Scientist: Which surface of the target does this binder cover? The target is a GIY-YIG nuclease family protein from Gammaproteobacteria.

Target sequence: MTRRKANQYFHVYILVSQSAESVVKVGKANNLSRTRSLARMGYAGRHDWSHIASFPMNSNHEALALESLVIAKLSNQGYKLPRMSWTNLINGKPSYADECFSCSAEHAITVANEMASLIEQHI

Starting binder, a 94-residue minibinder: NFDFFDFEDFENLKNQKRALSYLKKIEKIFEKNGIEFNPEKFASIPKKRFFKFAVGIGEAIDKGASDKYILKTFFLYELENGLLSEKDFEKLLQ

Predicted complex (target, then binder):
């Protein structure tokens, strides 16, 4: 299976965590289980990641482009949070989180819709 | 000197090598279309981010995406990173 694994989609996701300060995470995944995995691992030291939005794409390369554009725009707007160290609770190993943003979930969704629209115009 | 690379050097080195290979393909598309390719303008973007983007573009090239799609997506990435003005972006798309 070159395009899909079991339950695989090409999509960009937006997650929110509200443990201490509201944090948005933007990422790309090939399946729908990523949110549960990140919460179980304690990504960025947080266990309450909620899936807020998903942006399915027709191909892996379009999902990569969308993720890259959203991260670029949010970073250029000044919302990117500093790189955070955290410990993966599943394997006990240290890791870093570098895809977290201080904007509202609504703003991140607006940016993702805008970028997805621009990508769709290319096809 | 990115700490992120230090923890994942094996995976990051493989991804870097793959991305550099794709950047050569991207450069050829720019040359073919009479457009200067200057990767130094991306020095302000974290290397992992830029290389991930380059891999995505490279996959598009491998899958037969048109030169127009490749160039437009690359210029859009420049625009959204603040490395290209809206005026110049529109000019390049003509």

Colleague: Mainly two helical stretches of the target, from N60 to K73 and around M115 and L118, which the binder meets with its second and third helices. All structures and binding outcomes here are computed predictions, with nothing measured in an assay.

Scientist: Does L76I/E80D in the binder's third helix increase binding, decrease it or leave it unchanged?

Colleague: Predicted binding decreases sharply. I76 still touches target L69 and L118, and D80 keeps the salt bridge to target K73, but the shorter acid loses target M115. The pose shifts, and binder N81 leaves target A72. Either change could be responsible.

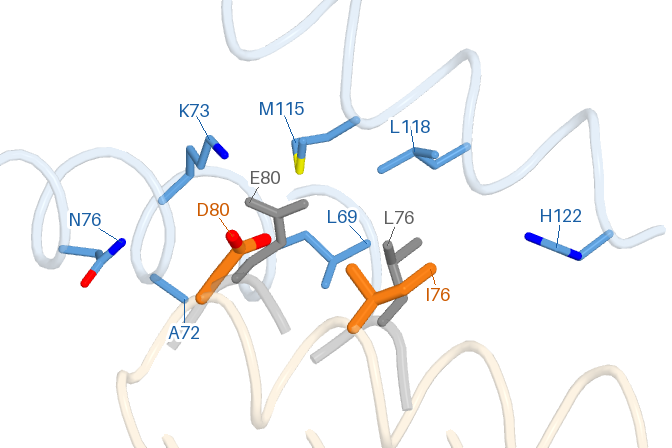
L76I/E80D near target L69, K73, M115 and L118, with old side chains gray, new ones orange and target residues blue. Throughout, dashed lines are the polar contacts of just the one model drawn; only those that persist from model to model count as bonds in the text.

Scientist: What is your best estimate for Y77F/E80R?

Colleague: Much weaker binding, by this estimate, with no reliable pose. Binder Y77 lies against target S68, L69 and A72, and phenylalanine removes its hydroxyl. Arginine puts a positive charge where E80 pairs with target K73. Repulsion is plausible, but the two effects can't be separated.

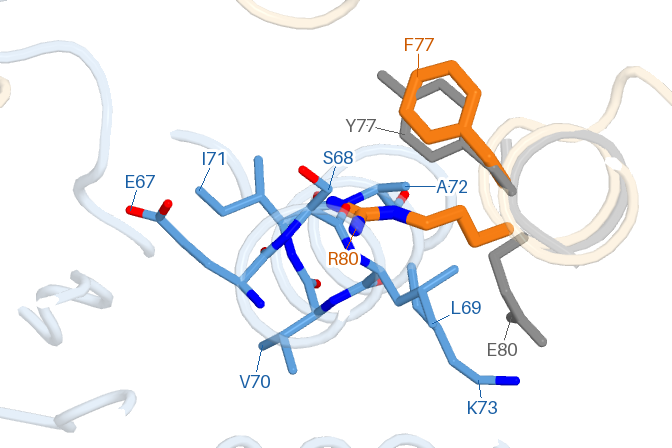
Y77F/E80R laid onto the earlier pose, near target S68, L69, A72 and K73.

Scientist: Any binding penalty from E80K alone?

Colleague: Yes, a large predicted penalty, and the binder has no convincing placement. Reversing this one charge is enough, probably because lysine is unwelcome beside target K73.

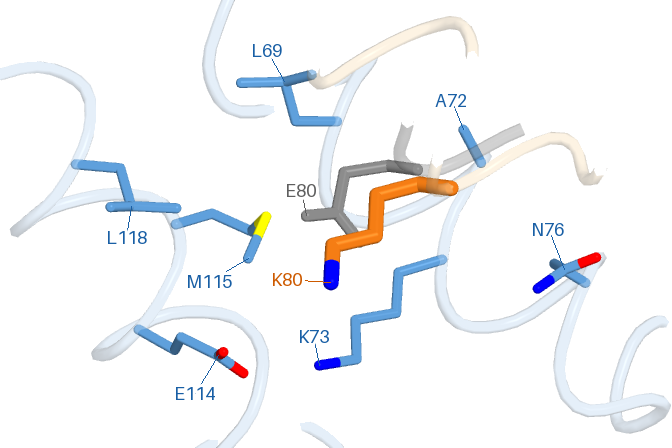
E80K near target A72, K73 and M115.

Scientist: How would you classify L76F?

Colleague: As a large decrease in predicted binding. The ring keeps leucine's contacts with target L69 and L118 and adds target H122, but the pose moves. I infer that this hydrophobic patch suits leucine's shape better than a bulky ring.

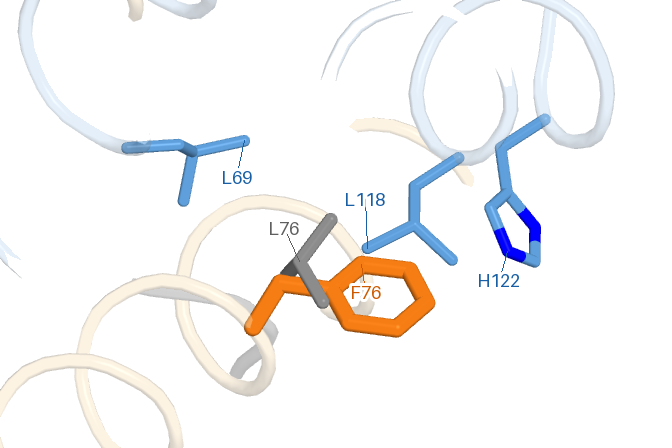
L76F near target L69, L118 and H122.

Scientist: Does F4A/F53L strengthen, weaken or preserve binding?

Colleague: It weakens it greatly, in the prediction. Position 4, in the binder's first helix, has no consistent contact before or after. In the second helix, F53 rests on target S68, whereas leucine only grazes target A65 and S68. The binder shifts, its R49 gaining target E67 and S68 while its Y77 loses target A72.

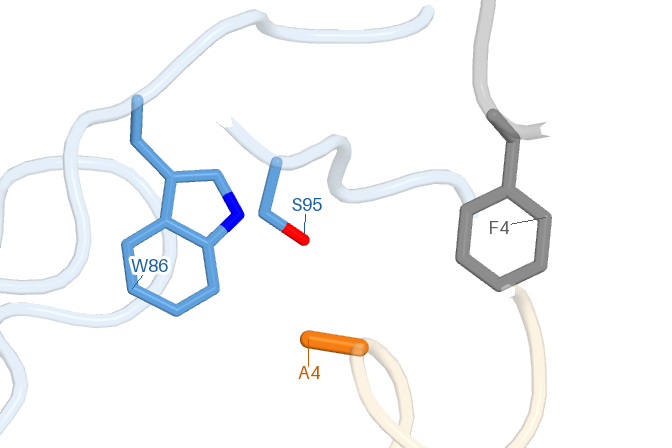
F4A near target W86 and S95, with the old binder laid onto the new pose.

Scientist: Is there a penalty for F53L by itself?

Colleague: Yes, a heavy computed penalty, with no dependable pose. Leucine is also hydrophobic, so the broad, flat ring seems to be what matters over target S68, a small residue.

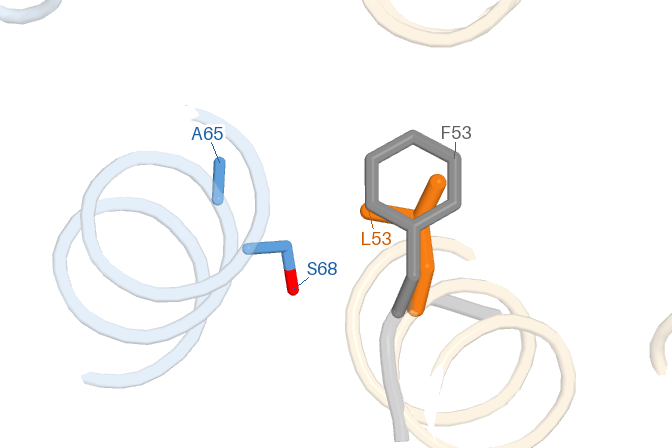
F53L near target A65 and S68.

Scientist: Which way does binding go with E59Q/E80Q?

Colleague: Predicted binding increases, and this becomes the best design so far. Q59, in the second helix, keeps the hydrogen bond to target N60. Q80 gives up the salt bridge but still lies against target K73 and M115, and adds A72. Binder R49 trades target I71 for a salt bridge with E67, and binder L76 reaches target H122. Neither change can take the credit alone, but the bridge to K73 appears dispensable.

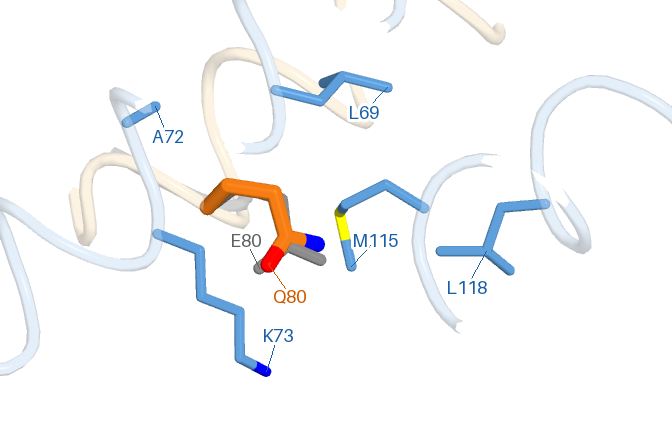
E80Q near target A72, K73 and M115.

Scientist: Building on those two glutamines, what do you estimate for Q80M/G82P?

Colleague: Far weaker binding, by this estimate, and no trustworthy pose. Methionine removes the polar amide beside target K73. Binder G82, in a loop, only brushes target N76, but proline restricts the backbone and might disturb the end of the helix. Either could explain it.

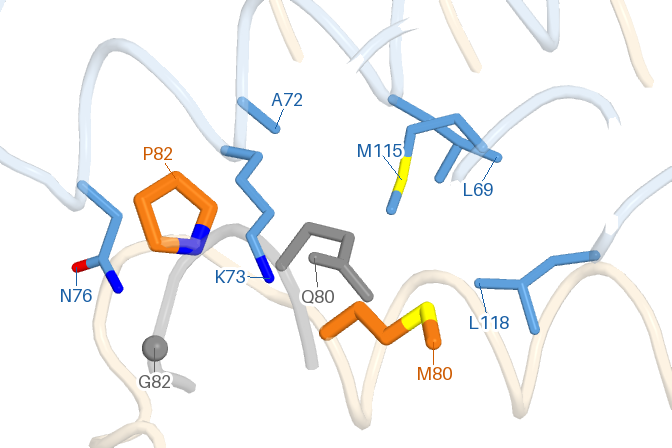
Q80M/G82P laid onto the earlier pose, near target A72, K73, N76 and M115.

Scientist: Does K63R/Q80Y carry a penalty?

Colleague: Yes, a large one is predicted. R63, in the second helix, lies against target H61, which lysine hardly reaches. Y80 keeps glutamine's contacts and adds a hydrogen bond involving the backbone, with target N76. However, binder L76 loses target H122, and binder R49 swaps its salt bridges with target E67 and E99 for one with D98, near the like charge of target K80. Those disruptions may outweigh the local gains.

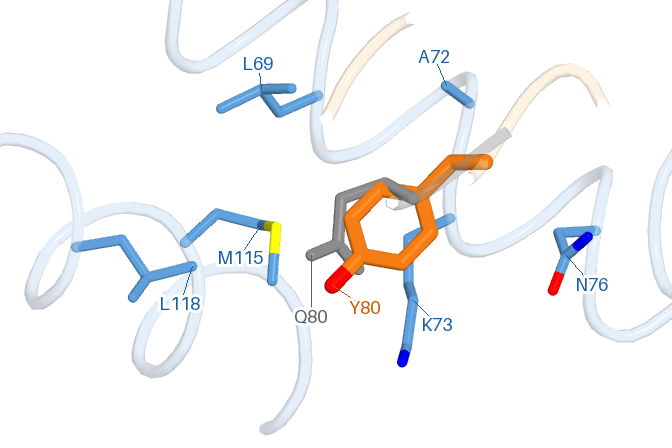
Q80Y near target A72, K73, N76 and M115.

Scientist: And how would you classify Q59F/K63Q?

Colleague: As a decrease in predicted binding. F59 replaces the hydrogen bond to target N60 with packing against N60 and L64. Q63 gains a hydrogen bond to target H61, as does binder Y69. Losing the polar partner for N60 may be the cost, though the contacts don't settle it.

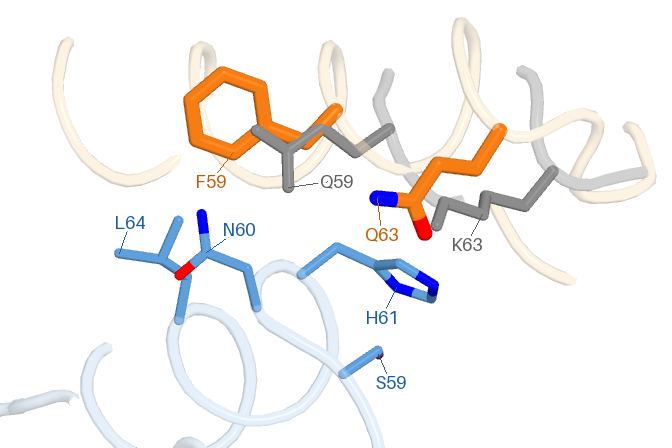
Q59F/K63Q near target N60, H61 and L64.

Scientist: Would L76V/Q80R strengthen binding, weaken it or preserve it?

Colleague: It is expected to weaken it greatly, and no credible pose emerges. Valine is shorter than the leucine that reaches target L118 and H122, and arginine again brings positive charge toward target K73. Both are plausible liabilities.

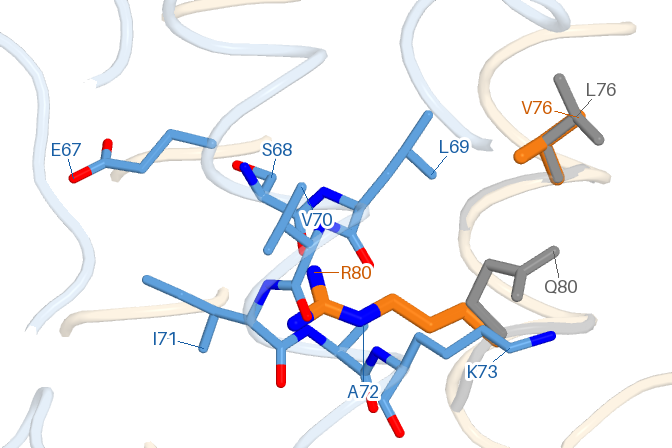
L76V/Q80R laid onto the earlier pose, near target L69, A72 and K73.

Scientist: Any penalty from R49H/L76T?

Colleague: Yes, a severe predicted penalty, with the binder's placement uncertain. Histidine is shorter and mostly neutral, so it is unlikely to maintain R49's salt bridges with target E67 and E99. Threonine puts a small polar group by the hydrophobic target L118. Their shares of the loss are unknown.

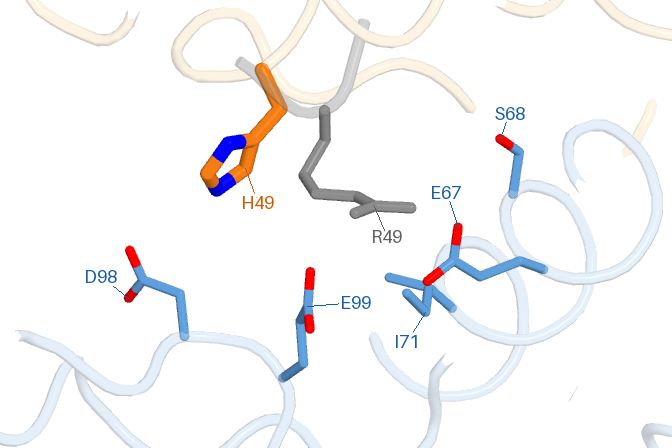
R49H laid onto the earlier pose, near target E67, D98 and E99.

Scientist: Is binding increased, decreased or unchanged with T73I?

Colleague: Increased, in the prediction, so it joins the two glutamines in the best design so far. Threonine, in the binder's third helix, scarcely reaches target A65, while isoleucine settles against target I119. Replacing a hydroxyl with hydrocarbon probably suits that nonpolar neighbor. Binder K72 and L76 stop packing against target H122, but binder R49, K63 and K68 gain target I71, H61 and I123, respectively.

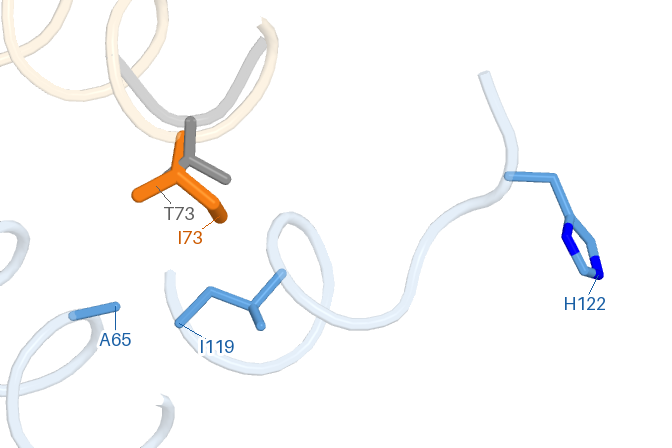
T73I near target A65, I119 and H122.

Scientist: From there, what is your estimate for F53M/A60L?

Colleague: Much weaker, by this estimate. Methionine only skims target S68, consistent with a need for the ring. L60, in the second helix, touches target H61 as alanine does, but its bulk may crowd the site. The pose shifts, and binder Q59 loses its hydrogen bond to target N60, while binder Y69 and L76 lose target H61 and L69. A60L's own effect is unresolved.

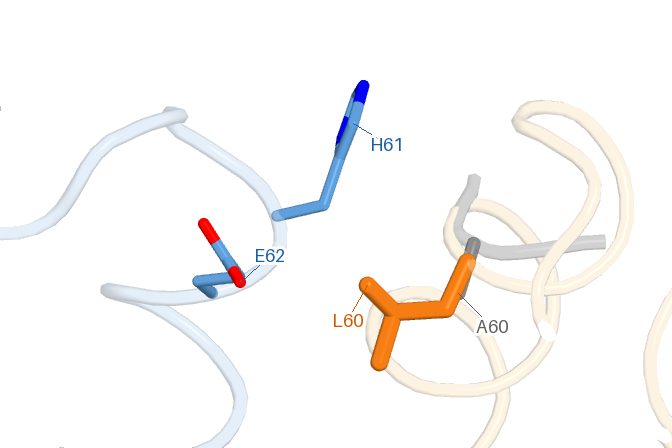
A60L near target H61 and E62.

Scientist: Is there a penalty from F4D?

Colleague: Essentially none is predicted, and no bonus either, so F4 stays. In the best design so far it lies against target P94 and S95, whereas aspartate makes no lasting contact. Binder R49 and K52 add packing on target E99 and L64. The ring's contact seems peripheral.

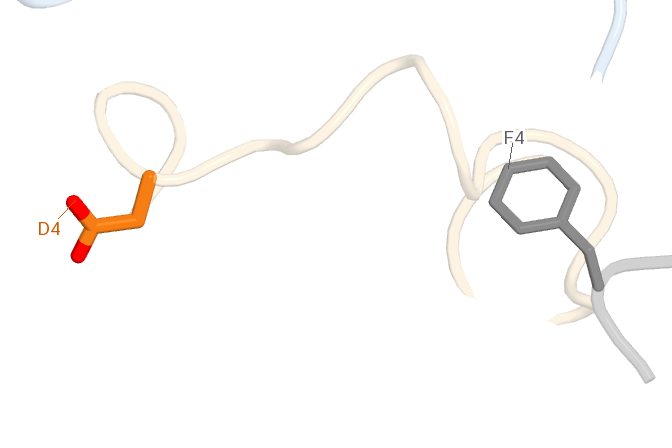
F4D, with the old binder laid onto the new pose and no target residue close enough to draw.

Scientist: How does N81F affect binding?

Colleague: Predicted binding decreases. Both side chains touch target A72 from the binder's third helix, but with the ring the pose shifts. Binder K68 loses target I123, and binder K72 gains target H122 but loses hydrogen bonds to the backbone of target L118 and I119. The extra bulk may displace the helix.

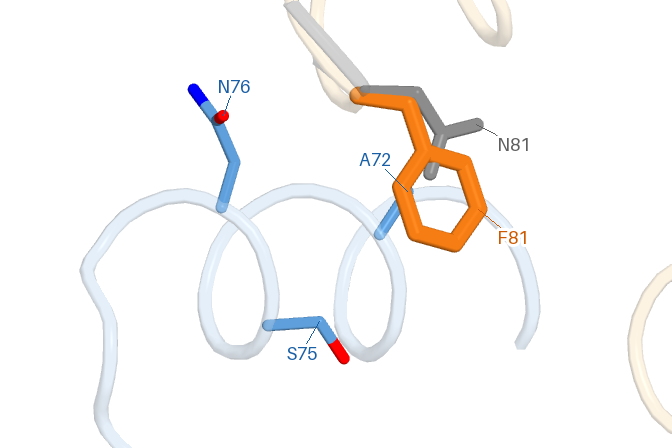
N81F near target A72, S75 and N76.

Scientist: Which design is best overall?

Colleague: The one carrying E59Q/T73I/E80Q. It is predicted to bind far better than the start, with a confidently modelled interface.

Final sequence: NFDFFDFEDFENLKNQKRALSYLKKIEKIFEKNGIEFNPEKFASIPKKRFFKFAVGIGQAIDKGASDKYILKIFFLYELQNGLLSEKDFEKLLQ

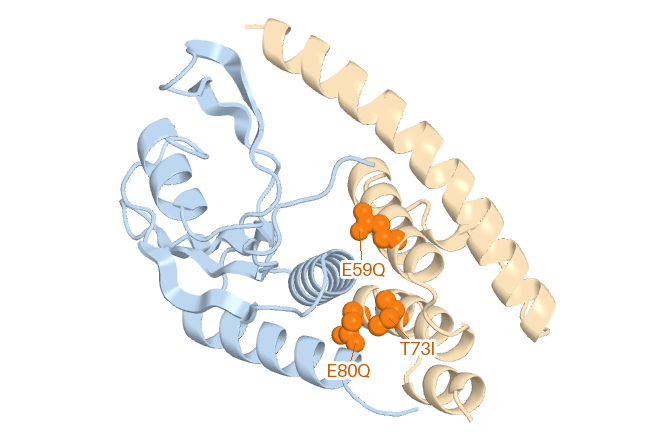
The whole final complex, with the target pale blue, the binder pale orange and side chains that differ from the start as orange spheres.

Scientist: So what does this target want from a binder?

Colleague: The predictions favor a closely fitted hydrophobic center: binder F53 on target S68, I73 on target I119, and L76 on target L69 and L118. Single changes support each of those choices. Binder Y77 sits among them, over target S68, L69 and A72.

Around that center, they favor neutral amides: Q59 toward target N60, Q80 beside target K73 and M115, and N81 at target A72. The two glutamines are supported only as a pair. The best model also has binder R49 and K52 pairing with target E67 and E99, binder K72 bonding to the backbone near the target's C terminus, and a small A60 against target H61. Binder position 4 seems tolerant.

The predictions argue against positive charge at binder position 80, replacing the ring at 53, and putting phenylalanine at 76 or 81. Variants with isoleucine, valine or threonine at 76 also fare badly, though always alongside another change. Added contacts often fail to help when established ones are disturbed.